Mutating a nanobody against a nucleotidyl transferase domain

Target sequence: MQDFILAKRAEIADLCRKHHVRRLSIFGSAVRGDFDPATSDIDLLVEFSPQQVSGYSKNFWALEDSIVRLFGRKVDLIAEGSIKNPYILRRIQEQRQQLYAA

Starting nanobody: DVQLVESGGGLVQPGGSLRLSCAASGRIFNPKSMGWFRQAPGKEREFVVAIEGDEIIYDAVSLEGRFTISRDNAKNTVYLQINSLRPEDTAVYYCASLTYEYTDYYGLLRLRTYWGQGTLVTVSS

Predicted starting complex, target first:
């Protein structure tokens, strides 16, 4: 996992609590070691608490914006359970690292 | 790729009204929600209102009486009717969509945010 992400773990935890996140994981180039500081996005996998029914998109955007501001770069936020292809899901599960769990 | 294009901004007097439009263009568009943000000079961008399914969600109750979101699904367009405009409503208004997107590879379904370029609303003081 990239050091600039680890340095922000406390801030990430605060954002996750604020936005009712059950789990947040990182995957993609930031985990594999082929991360390009000039061009790479941060790929995140989020699972929200089951109580988060109303205002889903407002909460999703607020979290995404906060993480973008925290890291100063584009974030690709993916909701857990939105991945239907078992081969892609397996690849993500093999390379993912947990940033936060409630 | 989806493009969101806002229109309808302009200069208005206090107490006036504007209707903003946001049209999605490009390939197939499958939104979970569409909505509006605004960014006043020197401030961070803030959420205003969104429509998600049949639900309308405002940032604050005080906006519910002045801001009305509606949509035309046949045109992939949402509208923001702004009434009783105040100088503090002066901002660039951005359309946003949280959109289901399939990747080119193996059917990954994800939610991704698309942003418009913004349309300026100026309320004279």
């Amino acid at each position: 996992m990239q050091d600039f992400i680890l340095a922000k773990r406390a801030e990430i935890a605060d954002l996750c609590r604020k936005h009712h996140v059950r789990r947040l994981s990182i995957f993609g180039s930031a985990v594999r070691g082929d991360f390009d500081p000039a061009t790479s996005d941060i790929d995140l996998l989020v699972e929200f608490s089951p109580q988060q029914v109303s205002g889903y998109s407002k909460n999703f955007w607020a979290l995404e914006d906060s993480i973008v501001r925290l890291f100063g770069r584009k974030v690709d936020l993916i909701a857990e359970g939105s991945i239907k292809n078992p081969y892609i899901l397996r690849r993500i599960q093999e390379q993912r690292q947990q940033l936060y769990a409630a | 790729d989806v493009q969101l294009v806002e229109s309808g901004g302009g200069l208005v007097q206090p107490g006036g009204s504007l209707r903003l439009s946001c049209a999605a263009s490009g390939r197939i568009f499958n939104p979970k929600s569409m909505g509006w943000f605004r960014q006043a000079p020197g401030k961070e961008r803030e959420f205003v209102v969104a429509i998600e399914g049949d639900e309308i969600i405002y940032d604050a109750v005080s906006l519910e009486g002045r801001f009305t979101i509606s949509r035309d699904n046949a045109k992939n367009t949402v509208y923001l009717q702004i009434n009783s405009l105040r100088p503090e409503d002066t901002a660039v208004y951005y359309c946003a969509s949280l959109t289901y997107e399939y990747t080119d590879y193996y059917g990954l379904l994800r939610l991704r945010t698309y942003w418009g370029q913004g349309t300026l609303v100026t309320v004279s003081s």

The target is a polymerase nucleotidyl transferase domain-containing protein from Acidobacteriota, possibly a single domain of it. The site centers on a helix carrying target Tyr56, Ser57, Lys58, Phe60, Trp61 and Glu64. Binder Phe37, Phe47, Ala50, Ala96, Leu98 and Thr113 surround Trp61, while CDR3 extends to a neighboring strand and loop, from target Asp76 to Ile88. Numbering is sequential along each chain and follows no antibody scheme.

Every structure and binding outcome here is a computational prediction, not a measurement. Each round is compared with the working design, the best so far, which begins as the starting nanobody.

Round 1. L98S + R110D. Binder Leu98 rests against target Tyr56, Ser57, Phe60 and Trp61; binder Arg110 forms a salt bridge with target Asp76 and touches Ile78. As modeled, the pair appears to impair binding severely. No reliable pose emerges. Serine gives up a hydrophobic contact and aspartate may repel Asp76, but their effects cannot be separated.

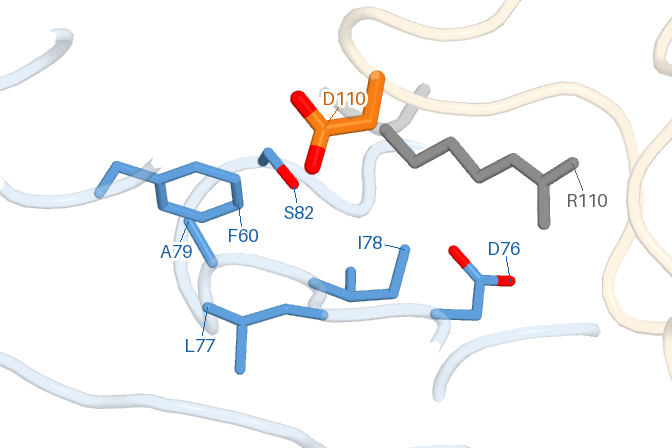
R110D near target Asp76, Ile78 and Ala79, with the old side chain gray, the new one orange and target residues blue. Dashes in these pictures mark polar contacts in a single prediction; the text follows the consensus of the predictions, so the two can differ.

Round 2. T113Y. Binder Thr113 hydrogen-bonds to target Trp61 and Glu64 and lies against the Trp61 ring. Under T113Y, predicted affinity falls sharply. The binder cannot be placed with confidence, probably because tyrosine is too large for this spot beside the helix.

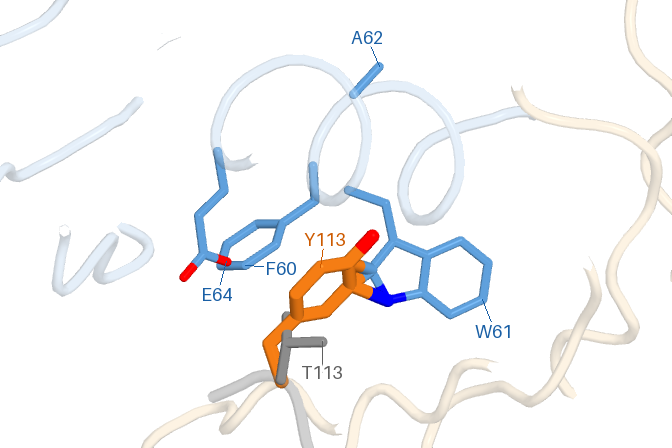
T113Y beside target Phe60, Trp61 and Glu64.

Round 3. E55R + T113L. Binder Glu55 touches and hydrogen-bonds to target Ser54, and binder Thr113 bonds to target Trp61 and Glu64. With both mutations in place, the model suggests weaker binding. Arg55 finds no stable partner, while Leu113 touches Trp61 and Glu64 but cannot hydrogen-bond through its side chain. Lost polar contacts at either position could be responsible.

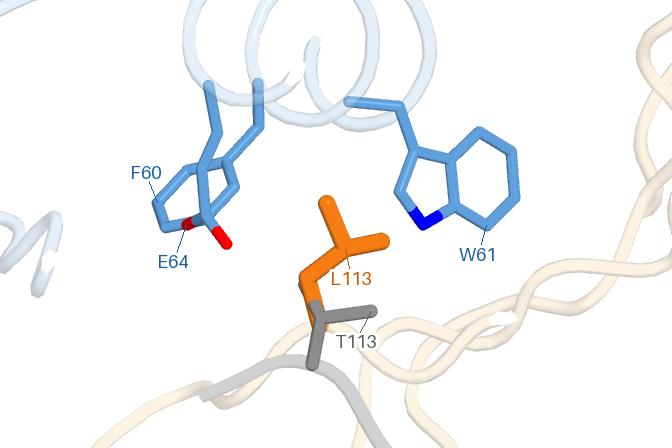
T113L beside target Phe60, Trp61 and Glu64.

Round 4. L98V + Y106F. Binder Leu98 spans target Tyr56, Ser57, Phe60 and Trp61, and binder Tyr106 meets target Asn85 and Ile88. In the computed complex, this variant is roughly affinity-neutral. Val98 reaches only Ser57 and Trp61, but binder Thr113 now touches Phe60, and Phe106 lies against Ile78 and Ile88. The new nonpolar contacts may offset those lost.

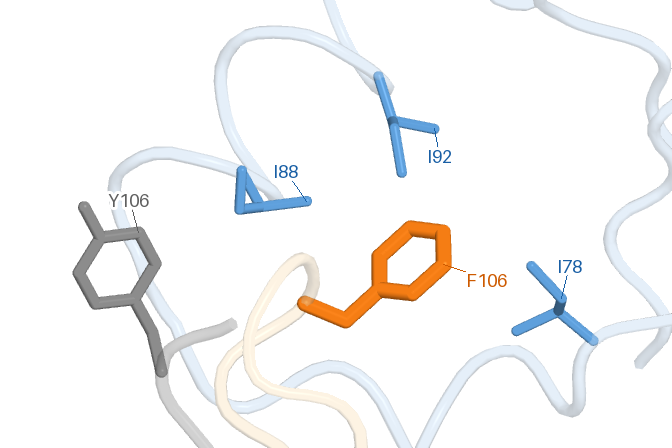
Y106F near target Ile78, Ile88 and Ile92, with the old binder laid onto the new pose.

Round 5. S97P. Binder Ser97, at the base of CDR3, only grazes target Trp61. The affinity prediction drops steeply. No dependable complex is found. Proline lacks a backbone NH and restricts the chain, so it may distort the strand that positions binder Ala96 and Leu98.

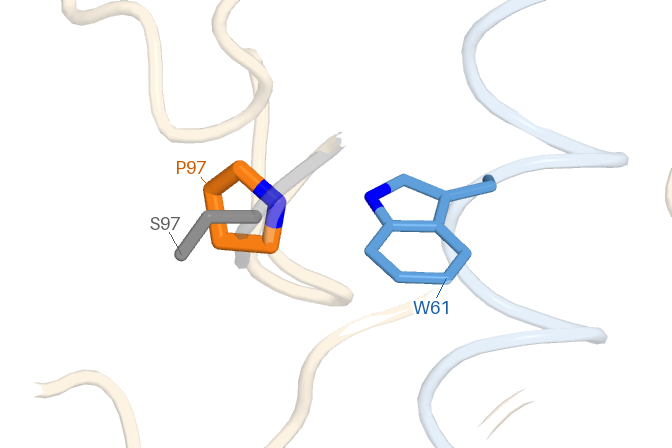
S97P near target Trp61, with the variant laid onto the earlier design's pose.

Round 6. G35N + L109I. Binder Gly35 sits at the edge of contact with target Trp61, and the backbone of binder Leu109 hydrogen-bonds to target Ser82. Placed in the working design, the pair shifts predicted binding very unfavorably. The pose becomes uncertain. Asparagine may crowd Trp61, though a contribution from isoleucine cannot be excluded.

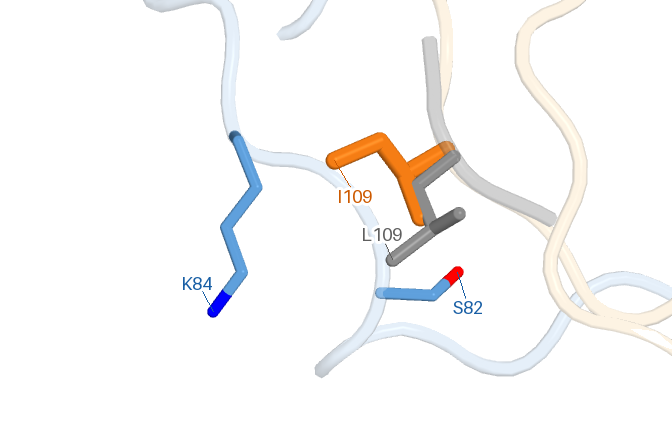
L109I near target Ser82 and Lys84.

Round 7. G35S. Binder Gly35, which just brushes target Trp61, now changes alone. The modeled mutation appears to weaken binding greatly. Again there is no trustworthy pose. Since even serine is poorly tolerated, glycine probably leaves room that the tryptophan ring needs.

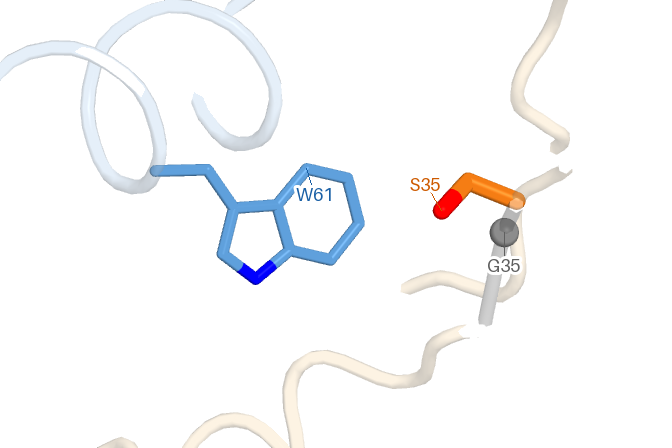
G35S next to target Trp61.

Round 8. L109V + T113Y. Binder Leu109 bonds through its backbone to target Ser82, and binder Thr113 engages target Trp61 and Glu64. Under this pair, computed affinity moves far downward. No convincing complex forms. T113Y does this alone, so the round says little about valine at 109.

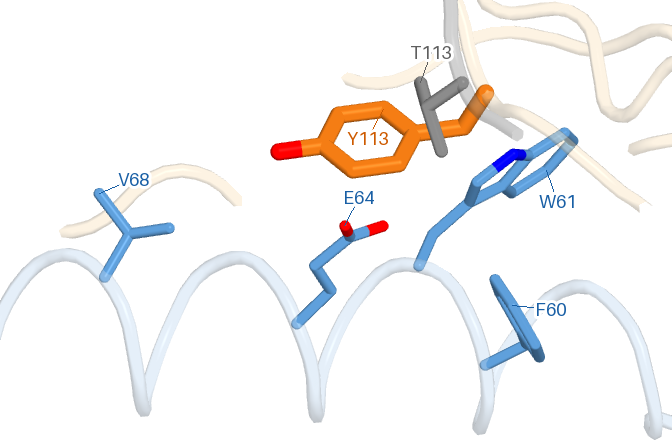
T113Y among target Phe60, Trp61, Glu64 and Val68.

Round 9. K32S + Y106H. Binder Lys32 lies along target Tyr56, and binder Tyr106 touches target Asn85 and Ile88. With these mutations, the binder is expected to bind less well. Ser32 has no lasting contact, and His106 keeps only Ile88. Both side chains are smaller and plausibly cover less target surface, but neither is tested alone.

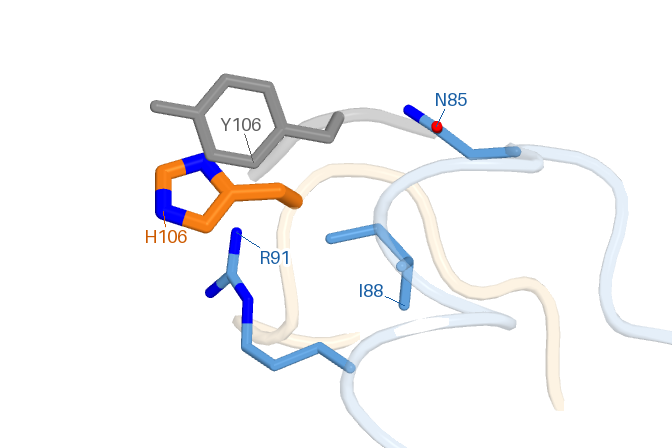
Y106H near target Asn85, Ile88 and Arg91.

Round 10. L98F + G107D. Binder Leu98 sits against the target helix from Tyr56 to Trp61, while binder Gly107 skims target Lys84, Asn85 and Ile88. For the modeled complex, the change is about neutral. The pose shifts: Phe98 meets Tyr56, Phe60 and Trp61, and Asp107 holds no steady contact. CDR3 gains backbone hydrogen bonds to target Ser82 and Lys84, perhaps balancing contacts that CDR2 loses with target Ser54 and Lys58.

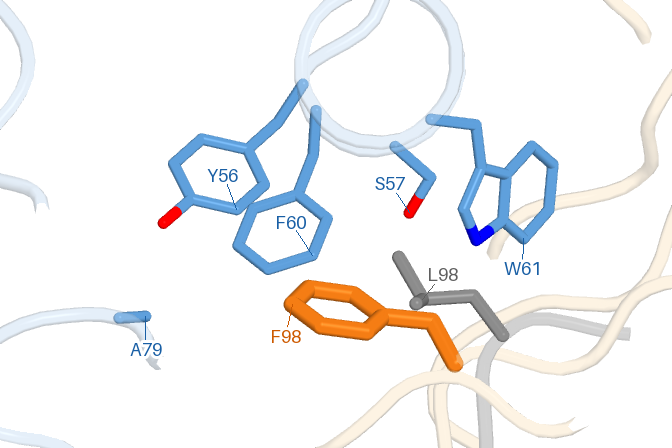
L98F among target Tyr56, Ser57, Phe60 and Trp61.

Round 11. I57T + R110H. Binder Ile57 touches target Gly55 and Lys58; binder Arg110 pairs with target Asp76 and leans on Ile78. The affinity prediction is essentially flat. Thr57 keeps both neighbors, and His110 retains Ile78 without the salt bridge, suggesting that this charge pair adds little.

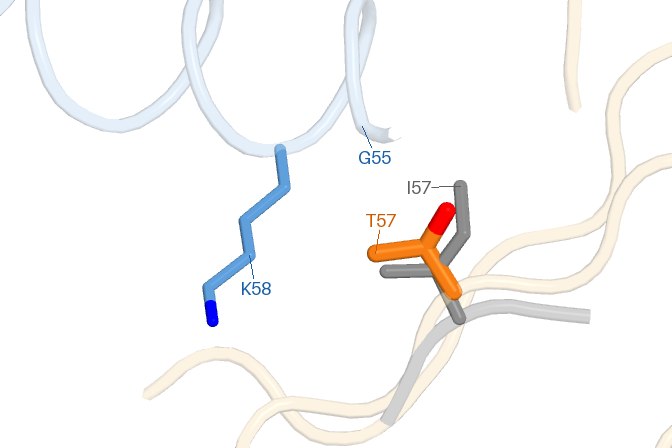
I57T beside target Gly55 and Lys58.

Round 12. K32Y. Binder Lys32 rests on target Tyr56. Introduced into the working design, K32Y leaves predicted binding about where it was. Tyr32 keeps that contact, and binder Glu52 trades a hydrogen bond to target Ser57 for one to the Tyr56 backbone. A ring seems to cover Tyr56 about as well as the long lysine chain does.

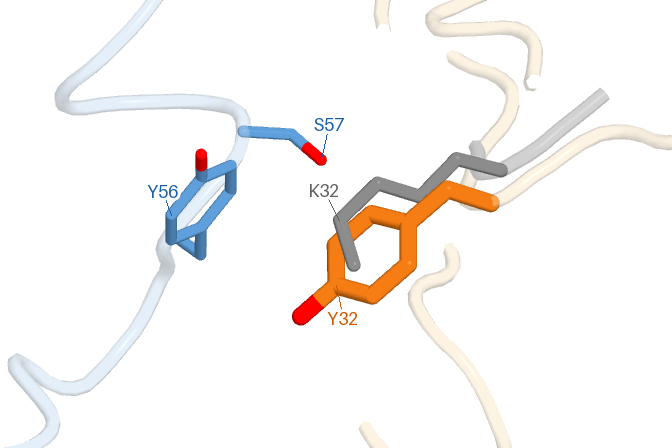
K32Y beside target Tyr56 and Ser57.

Round 13. L98F. Binder Leu98 contacts target Tyr56, Ser57, Phe60 and Trp61. Modeled alone, the mutation appears to impair binding. Its pose is unreliable. The ring may fit poorly in the original arrangement, and its tolerance in round 10 may depend on G107D and the shifted pose.

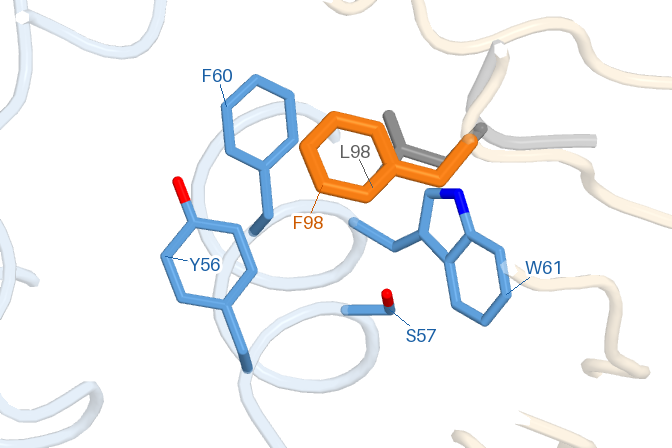
L98F facing target Tyr56, Ser57, Phe60 and Trp61.

Round 14. Y58W. Binder Tyr58 makes only marginal contact with target Lys58. Under Y58W, computed affinity hardly moves. The Trp58 backbone takes over a hydrogen bond to Lys58 from the backbone of binder Asp59. The side chain itself seems to contribute little.

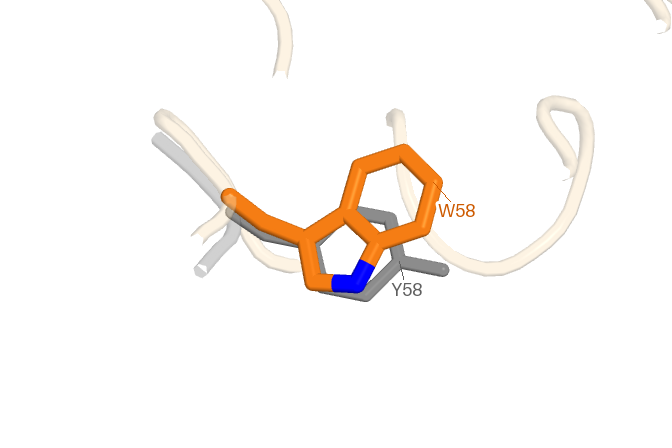
Y58W, with no target residue close enough to be drawn.

Round 15. K32Y + S97I. Binder Lys32 touches target Tyr56, and binder Ser97 is barely within reach of target Trp61. With this pair, the binder is predicted to bind better, and it becomes the working design. Tyr32 stays on Tyr56, and Ile97 still only grazes Trp61. Nearby, binder Ser33 gains contact with Trp61 and binder Trp115 with target Asp65. K32Y alone is neutral, which points to S97I or the combination. Isoleucine favors strands and may steady the base of CDR3, though its direct contacts do not explain the gain.

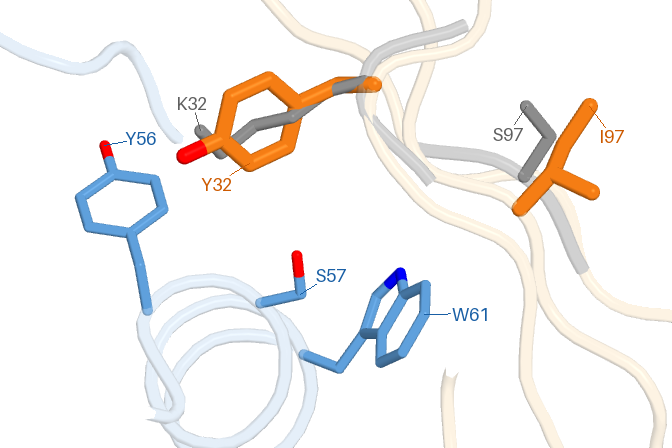
K32Y + S97I near target Tyr56, Ser57 and Trp61.

Round 16. R110G. Binder Arg110 still pairs with target Asp76 and touches Ile78. In the computed complex, R110G enhances affinity, and it is carried forward. Gly110 makes only faint contact with Ile78 and Ala79, but binder Leu111 gains a backbone-to-backbone hydrogen bond with target Ala79, and binder Leu98 regains target Tyr56, lost in round 15. Glycine's small size and flexibility probably let the loop settle against the target strand.

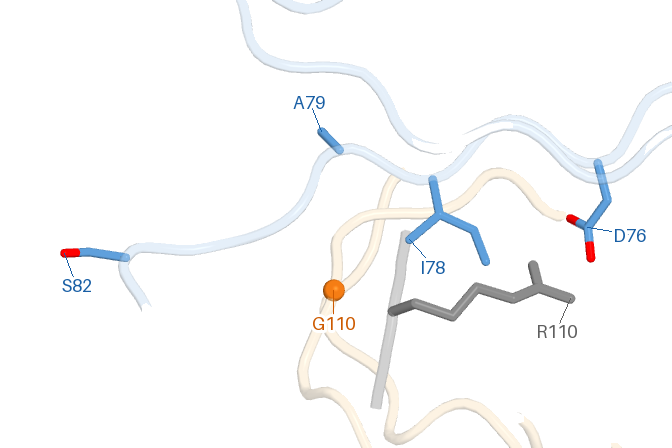
R110G near target Asp76, Ile78, Ala79 and Ser82.

Round 17. L109D + T113S. Binder Leu109 now only brushes target Gly81, while binder Thr113 still bonds to target Trp61 and Glu64. The affinity prediction rises, and both mutations are kept. Asp109 touches target Ile83 and hydrogen-bonds to the Lys84 backbone; Ser113 keeps only the Glu64 bond. Binder Leu111 adds a backbone hydrogen bond to target Ser82. Better anchoring of the loop is a plausible cause, but neither mutation can be credited separately.

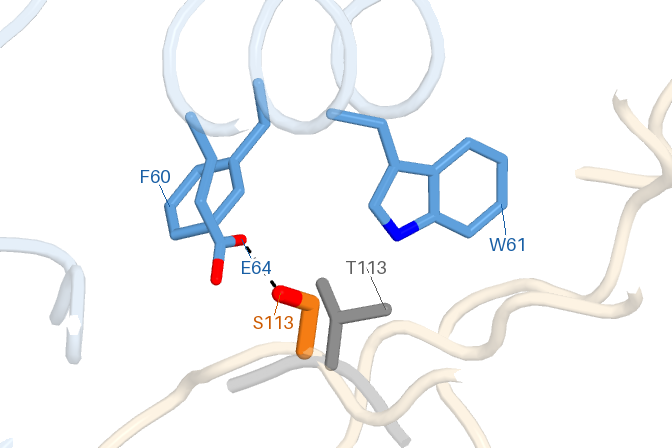
T113S beside target Phe60, Trp61 and Glu64.

The best design overall carries K32Y + S97I + L109D + R110G + T113S. It has a confidently modeled interface and is predicted to bind far better than the starting nanobody.

Final nanobody: DVQLVESGGGLVQPGGSLRLSCAASGRIFNPYSMGWFRQAPGKEREFVVAIEGDEIIYDAVSLEGRFTISRDNAKNTVYLQINSLRPEDTAVYYCAILTYEYTDYYGLDGLRSYWGQGTLVTVSS

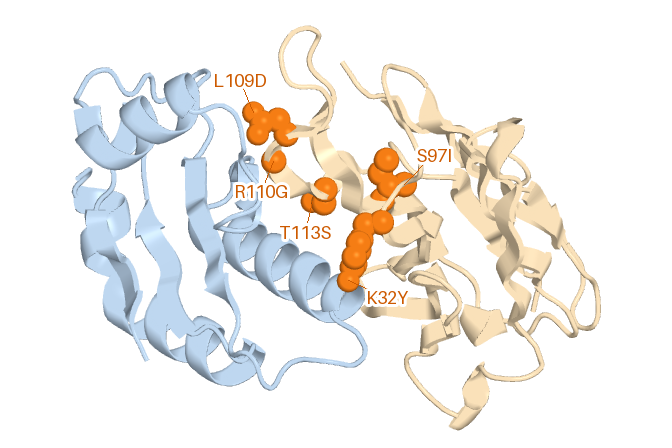
The whole final complex, with the target pale blue, the binder pale orange and the side chains that differ from the start as orange spheres.

The predictions favor a nonpolar pocket for target Trp61, lined by binder Phe37, Phe47, Ala50, Ala96, Leu98 and Trp115, with glycine retained at 35. Binder position 98 suits a medium aliphatic side chain, and 113 a small hydroxyl-bearing one that reaches target Glu64. A long or aromatic residue at binder 32 covers target Tyr56. Around this core, binder Ser33 and Glu52 hydrogen-bond to target Ser57, and binder Glu44, Arg45 and Asp59 pair with target Arg69, Asp65 and Lys58, respectively, although these residues are never mutated here.

In CDR3, the predictions favor isoleucine at 97 alongside Tyr32, glycine at 110 and, together with Ser113, aspartate at 109. This loop hydrogen-bonds to target Ala79, Ser82 and Lys84, and binder Arg112 ends up supplying the salt bridge to target Asp76. They disfavor serine and probably larger residues at binder 35, proline at 97, tyrosine at 113, and phenylalanine introduced alone at 98.